Interviewer: One phenylalanine stands out at this site, the second of an adjacent pair, where the binder's first and third helices both meet the target. That target is a colicin D immunity protein domain-containing protein from Haloarcula, possibly just one domain of it.

Its sequence is: MKAVQRANKYLDLIRSYTDGEIEASEFMHTYLTEFKEDYHDVAPDEPYEVLEPLFFACDVYCDDPELRGKHDIGKRQFFKEAAYARRRLEEMLNEMEESGSNE

The starting design, a 94-residue minibinder, is: SIPIFSDPKDFRYYLKLKSEKLRAARRNYKVGDPEREKIVQDVMQQIKEAFKASRFNEAQRREVRDFIIFVMIIDLKNLQVPPEVTKQFISDLQ

The two are predicted to dock like this:
Amino acid sequence: MKAVQRANKYLDLIRSYTDGEIEASEFMHTYLTEFKEDYHDVAPDEPYEVLEPLFFACDVYCDDPELRGKHDIGKRQFFKEAAYARRRLEEMLNEMEESGSNE
Amino acid sequence: SIPIFSDPKDFRYYLKLKSEKLRAARRNYKVGDPEREKIVQDVMQQIKEAFKASRFNEAQRREVRDFIIFVMIIDLKNLQVPPEVTKQFISDLQ
């Protein structure tokens, strides 16, 4: 899978969550599953720098404050992590388009 | 000195911090820089020592080991670490 295709796939998924189309729990499970499949035994590419931090955010997301450990994050912080990843992917894709268009 | 983990979630957070160090090393130092190599070696050693010192049951130990292997294979490839070094690191987690 090319880096542009992967960046677009994850951007679509992240947007579905940040735009309110799917809930945090569904987003978290889908993201964890797809990230593990995409990077299982595969060399990382440019989107990896954005996607790995969000993978770790998924890993520590716990919606229940009574079950949340000292390093776990709740819904508000999890949304911020997703929104940040969305912004970084949008910037990455714009840079790729500008570079390809000029040459 | 060596952190002792009994909860896999705490170990995974520790690994997150180490992964951040590896990404910073990639950004700050080019391939072949002795400082980059030192950071990579230190992180690998710290992870191995923490894993060996951990107080996990067999199921937890297997789960944490698989998580370490997944993350570190990717991170070490991202740093262009020779495959034989990565294989030795994985072997040392047995």

What kind of evidence do we have?

Designer: Nothing here is measured; both the structures and the effects on binding are computed predictions. Each round compares a mutation with the parent sequence, meaning the best design so far.

Interviewer: Is predicted binding enhanced by Y13H, in the binder's first helix?

Designer: No, it is diminished. Y13 rests against H71 in a target loop, and with histidine in its place the binder has no reliable predicted position. The smaller, more polar ring may be a poorer partner for H71, though there are no trustworthy new contacts to check that against. The starting design remains the parent sequence.

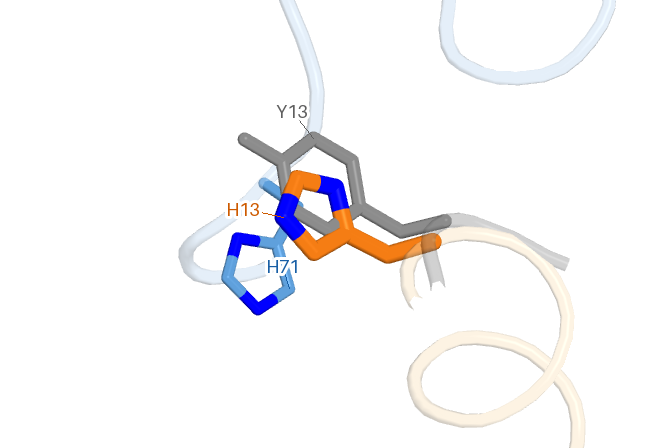
Y13H beside target H71, with the old side chain in gray, the new one in orange and target residues in blue. The close-ups each come from a single predicted structure, whose polar contacts are dashed; a bond that most other predictions lack is treated as absent in the text.

Interviewer: Is it true that S19N, further along that helix, would leave binding unaffected?

Designer: No, binding is predicted to drop. S19 hydrogen-bonds to target E52 and lies against target F56, the phenylalanine you singled out. Asparagine can form hydrogen bonds too, but may be too bulky for this spot. That is an inference, since the variant's placement is uncertain. Serine stays.

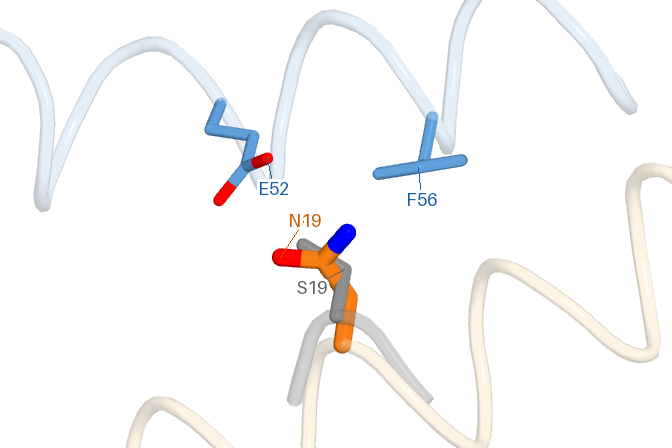
S19N with target residues E52 and F56.

Interviewer: What does R12A, also in the first helix, do to affinity?

Designer: It greatly reduces predicted affinity. R12 lies against target D59 and forms a salt bridge with it. Alanine has neither the reach nor the positive charge for that job, which probably explains why no dependable binding arrangement emerges. The parent sequence keeps R12.

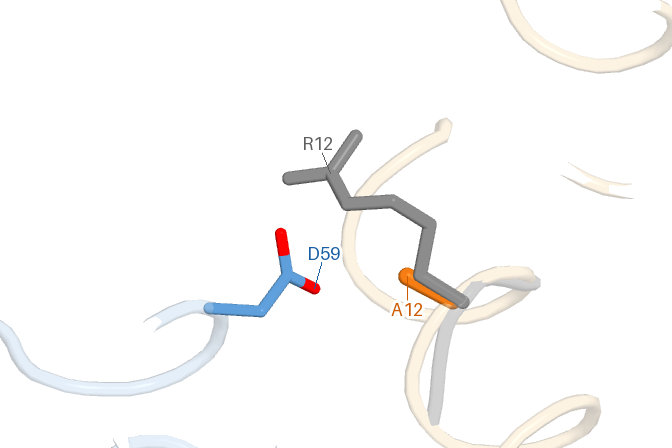
R12A laid onto the parent sequence's pose, with target D59.

Interviewer: Back at binder position 13, does Y13N enhance binding?

Designer: No, modelled binding is diminished. Asparagine removes the ring that meets target H71, and the complex can no longer be modelled with confidence. Taken with the histidine result, this suggests that a smaller polar group cannot replace tyrosine's broad packing surface. The mutation is dropped.

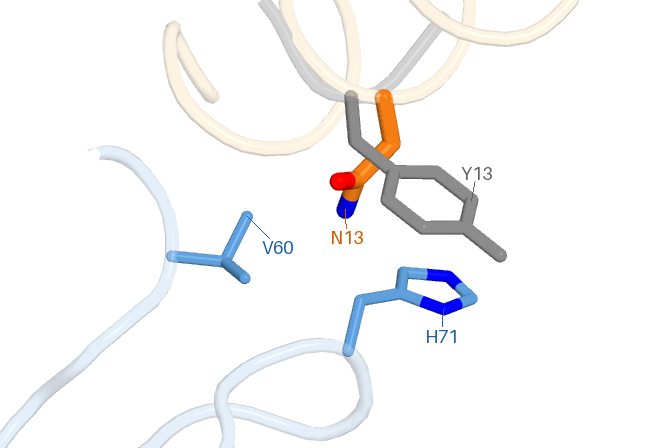
Y13N with target residues V60 and H71.

Interviewer: Would D75S, in the binder's third helix, leave binding unaffected?

Designer: No, predicted binding rises sharply. D75 hydrogen-bonds to target Y48, but it also holds a negative charge close to target E52. Serine keeps the hydrogen bond and carries no charge, so the likely gain is relief from repulsion on an acidic stretch of the target. D75S is carried forward into the parent sequence.

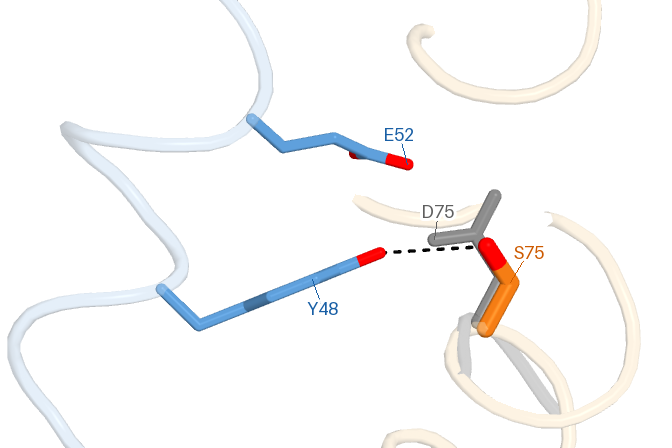
D75S with target residues Y48 and E52.

Interviewer: What does N78S, about a turn further along, do to affinity?

Designer: It reduces computed affinity by a wide margin. In the parent sequence, N78 touches both P44 in a target loop and Y48 in a target helix. The shorter serine reaches only P44, so losing the contact with Y48 is a plausible cause. N78 stays.

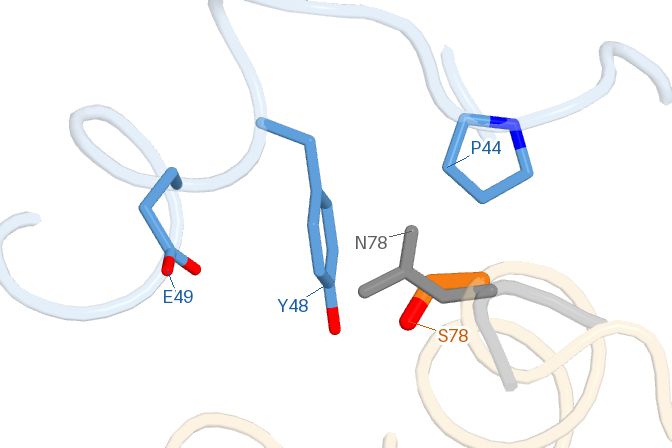
N78S with target residues P44, Y48 and E49.

Interviewer: Is binding enhanced by N78F at the same position?

Designer: No, it is essentially unaltered in the prediction. Phenylalanine keeps the contacts with target P44 and Y48 and extends to E49, while binder S75 gains a hydrogen bond to target E52. Both substitutions at 78 fit the idea that reaching Y48 matters, but the added contacts bring no clear benefit. The parent sequence is unchanged.

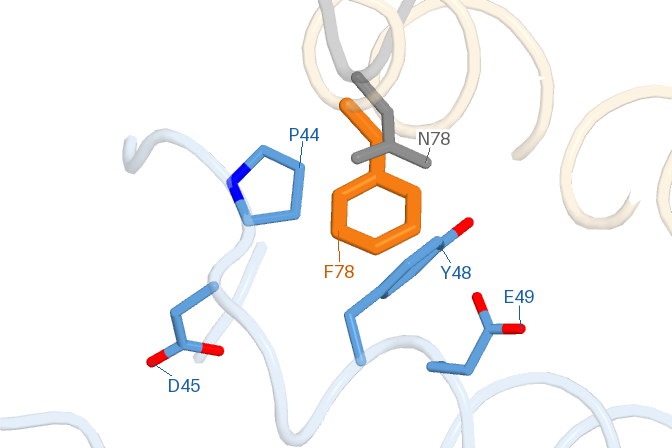
N78F with target residues P44, D45, Y48 and E49.

Interviewer: Is it true that K16V, in the first helix, would leave binding unaffected?

Designer: No, binding is expected to drop steeply. K16 packs against target F56, a reminder that lysine has a long hydrocarbon stem as well as a charge. With valine, the binder cannot be placed reliably. Valine is short, branches next to the backbone and is less suited to a helix, so lost reach or a less stable helix could be responsible. Lysine is retained.

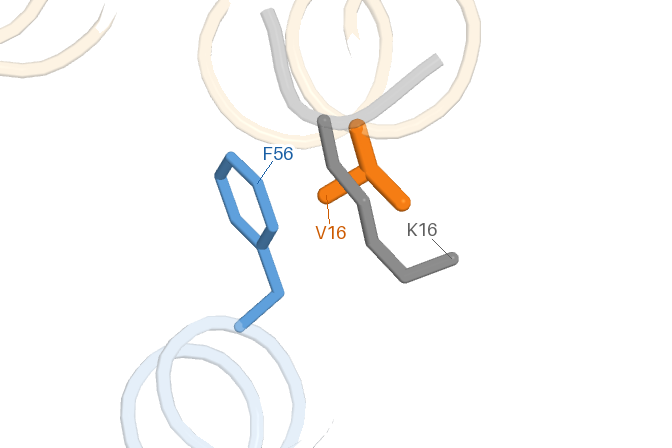
K16V with target residue F56.

Interviewer: What does Y13F do to affinity?

Designer: It leaves predicted affinity about where it is. Phenylalanine sits against target H71 as tyrosine does, so the hydroxyl looks dispensable. Set beside histidine and asparagine, which are compared on the starting design, this points to a preference for a large, mostly nonpolar ring. With no clear gain, the parent sequence keeps Y13.

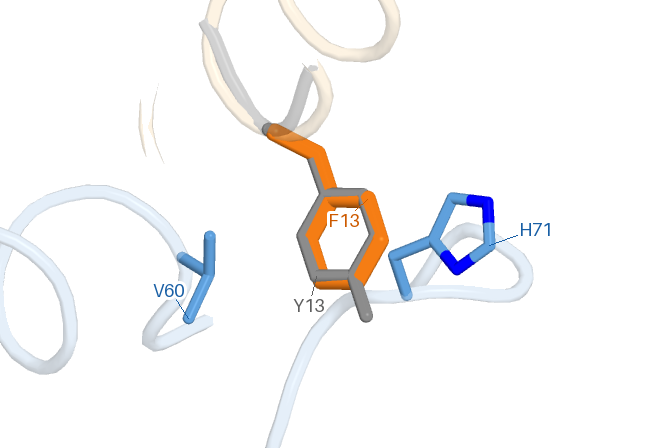
Y13F with target residues V60 and H71.

Interviewer: Is binding enhanced by I74F, in the third helix?

Designer: No, predicted binding is greatly diminished. I74 nestles among target Y39, P44 and Y48, and the phenylalanine variant yields no convincing complex. That patch should welcome a hydrophobic group, so the trouble is probably the size and rigidity of the ring. The mutation is set aside.

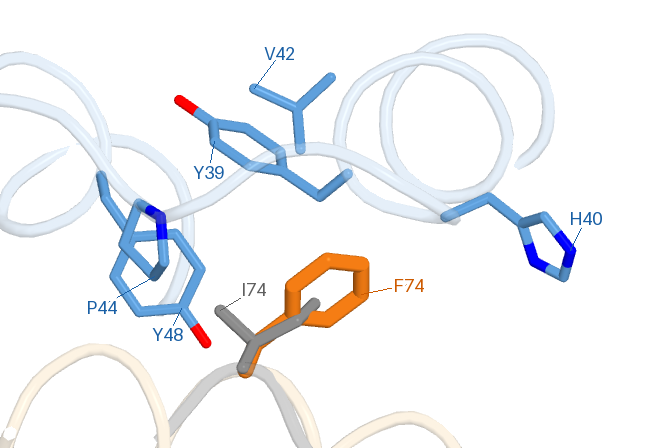
I74F with target residues Y39, H40, V42, P44 and Y48.

Interviewer: Would I74L leave binding unaffected?

Designer: No, modelled binding rises substantially. Leucine keeps the contacts with target Y39 and Y48 and gives up the one with P44. Elsewhere, target E49 gains a salt bridge from binder R26 and a hydrogen bond from binder N78. Leucine is the same size as isoleucine but branches further from the backbone, which may fit the tyrosines better and let those polar pairs form. I74L joins D75S in the parent sequence.

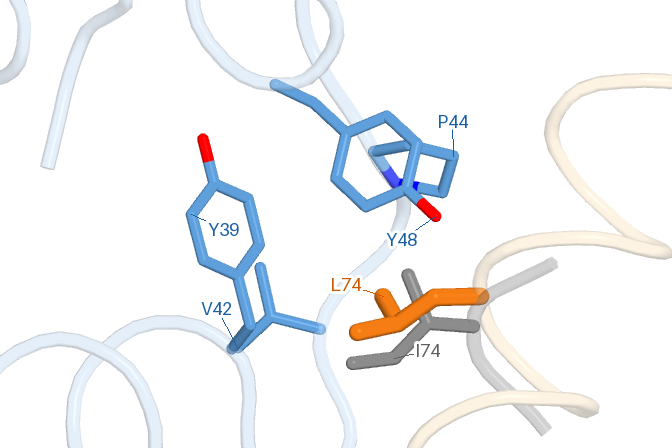
I74L with target residues Y39, V42, P44 and Y48.

Interviewer: What does F70L, a turn earlier on that helix, do to affinity?

Designer: It strongly reduces predicted affinity. F70 fits against target F35, K36, Y39 and F55, a largely aromatic patch, whereas leucine retains only K36 and F55. Binder L74 picks up target F35, but binder S19 loses its hydrogen bond to target E52, binder S75 loses its bond to target Y48, and binder R26 loses its salt bridge to target E49. An underfilled patch may shift the whole binder. F70 stays.

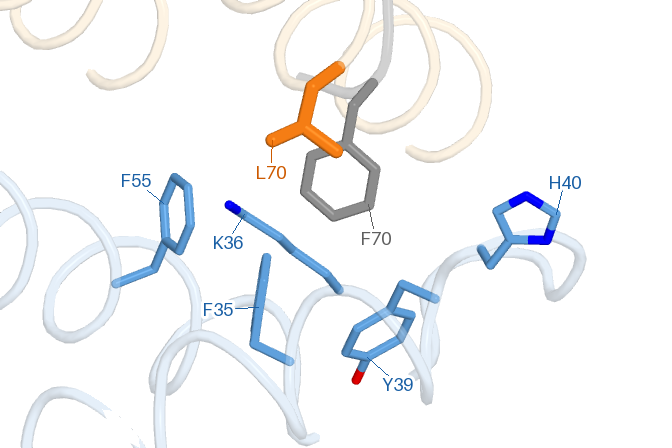
F70L with target residues F35, K36, Y39, H40 and F55.

Interviewer: Next door, does V71I enhance binding?

Designer: No, computed binding is essentially unaltered. V71 touches target F56, and isoleucine touches F55 as well. There seems to be room for the extra carbon but little reward for it, so the parent sequence keeps valine.

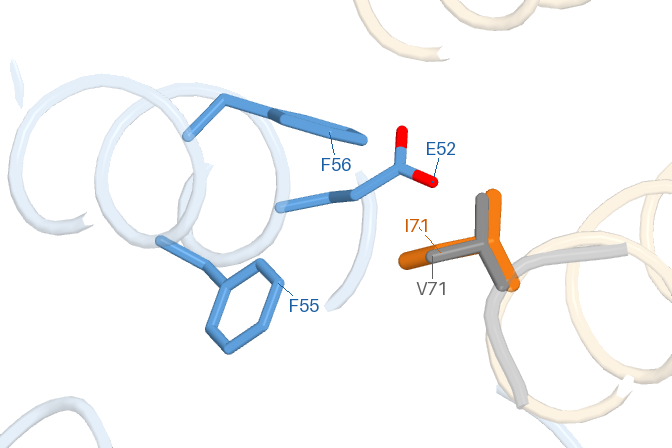
V71I with target residues E52, F55 and F56.

Interviewer: Is it true that L74M would leave binding unaffected?

Designer: No, predicted binding falls a long way. Methionine keeps leucine's contacts with target Y39 and Y48 and adds V42 and P44. However, the hydrogen bonds from binder S19 to target E52 and from binder S75 to target Y48 disappear. The longer, more flexible chain may reach the loop at the expense of the fit elsewhere. Across the residues tried here, shape appears to matter more than hydrophobicity alone. L74 is retained.

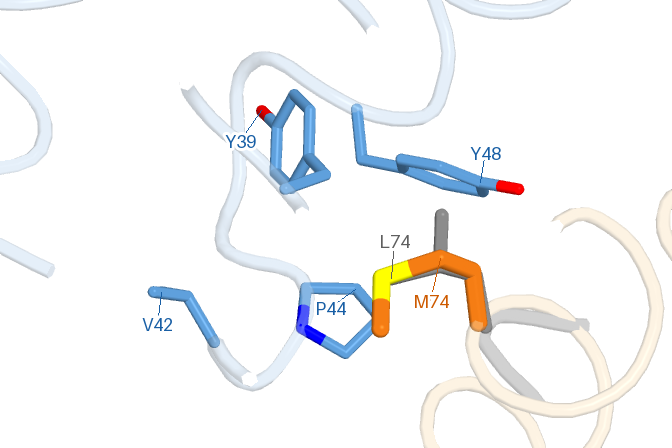
L74M with target residues Y39, V42, P44 and Y48.

Interviewer: What does R23H, in the first helix, do to affinity?

Designer: It leaves expected affinity much the same. R23 forms a salt bridge with target E52 and leans on P53. Histidine instead packs against target Y48 and E49 and hydrogen-bonds to E49 and E52. The new interactions may roughly offset the lost ones, and the parent sequence keeps arginine.

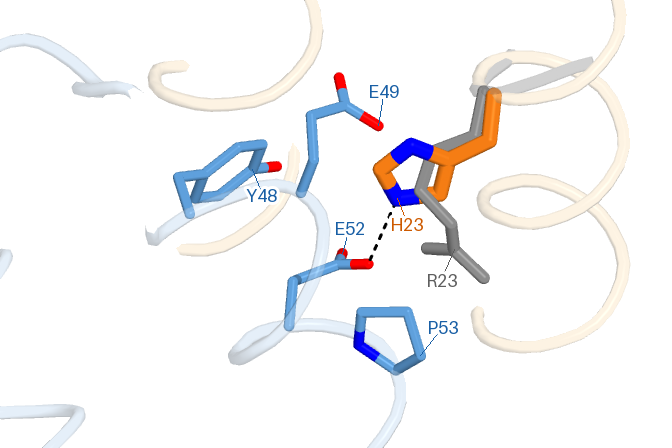
R23H with target residues Y48, E49, E52 and P53.

Interviewer: Is binding enhanced by F70Y, back in the third helix?

Designer: No, it is predicted to be much diminished. Tyrosine still meets target F35, K36 and F55, but loses Y39. Binder R12 stops packing against target D59, the salt bridge from binder R26 to target E49 goes, and so does the hydrogen bond from binder S75 to target Y48. The added hydroxyl may be hard to accommodate, nudging the binder out of position. Given the leucine result too, this patch seems closely matched to phenylalanine, which stays.

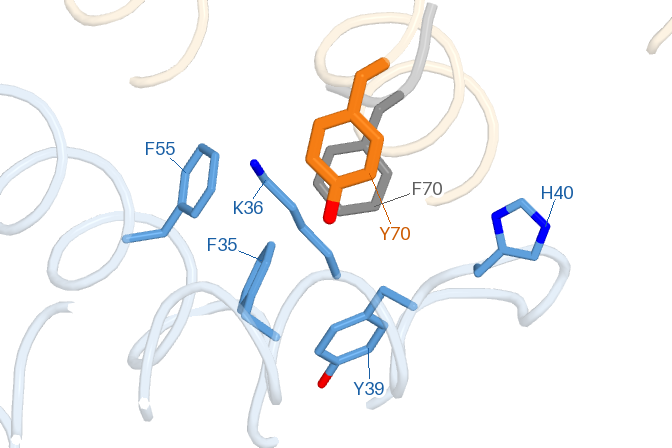
F70Y with target residues F35, K36, Y39, H40 and F55.

Interviewer: Which design comes out best overall?

Designer: The one carrying D75S and I74L. It is predicted to bind far better than the starting design, and its interface is modelled with confidence.

Its sequence is: SIPIFSDPKDFRYYLKLKSEKLRAARRNYKVGDPEREKIVQDVMQQIKEAFKASRFNEAQRREVRDFIIFVMILSLKNLQVPPEVTKQFISDLQ

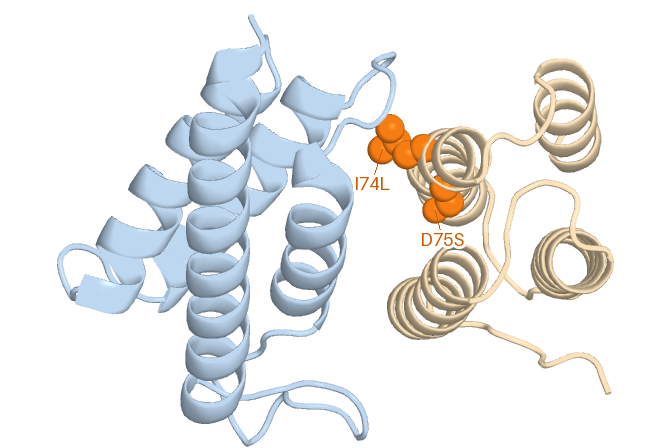
The whole final complex, with the target in pale blue, the binder in pale orange and the side chains changed by I74L and D75S as orange spheres.

Interviewer: So what does this target want from a binder?

Designer: The predictions favor a closely fitted hydrophobic face on the binder's third helix. That means phenylalanine at 70 against target F35, K36, Y39 and F55, and leucine at 74 against target Y39 and Y48. Valine or isoleucine at 71 covers target F56, alongside binder F67, which no round varies. Position 75 does better with a neutral serine that hydrogen-bonds to target Y48, and 78 with a side chain that reaches both target P44 and Y48, as asparagine and phenylalanine do.

On the first helix, they favor arginine at 12 for target D59, tyrosine or phenylalanine at 13 for target H71, lysine's long stem at 16 over target F56, and a small serine at 19 beside target E52. Position 23 accepts arginine or histidine facing the target's glutamates.

They argue against a negative charge at 75, the shorter replacements tried at 12, 16 and 78, smaller polar residues at 13, and asparagine at 19. They also disfavor leucine or tyrosine at 70 and phenylalanine or methionine at 74. Extra contacts alone do not improve predicted binding here; the favored side chains fit their own patch while preserving the polar interactions around it.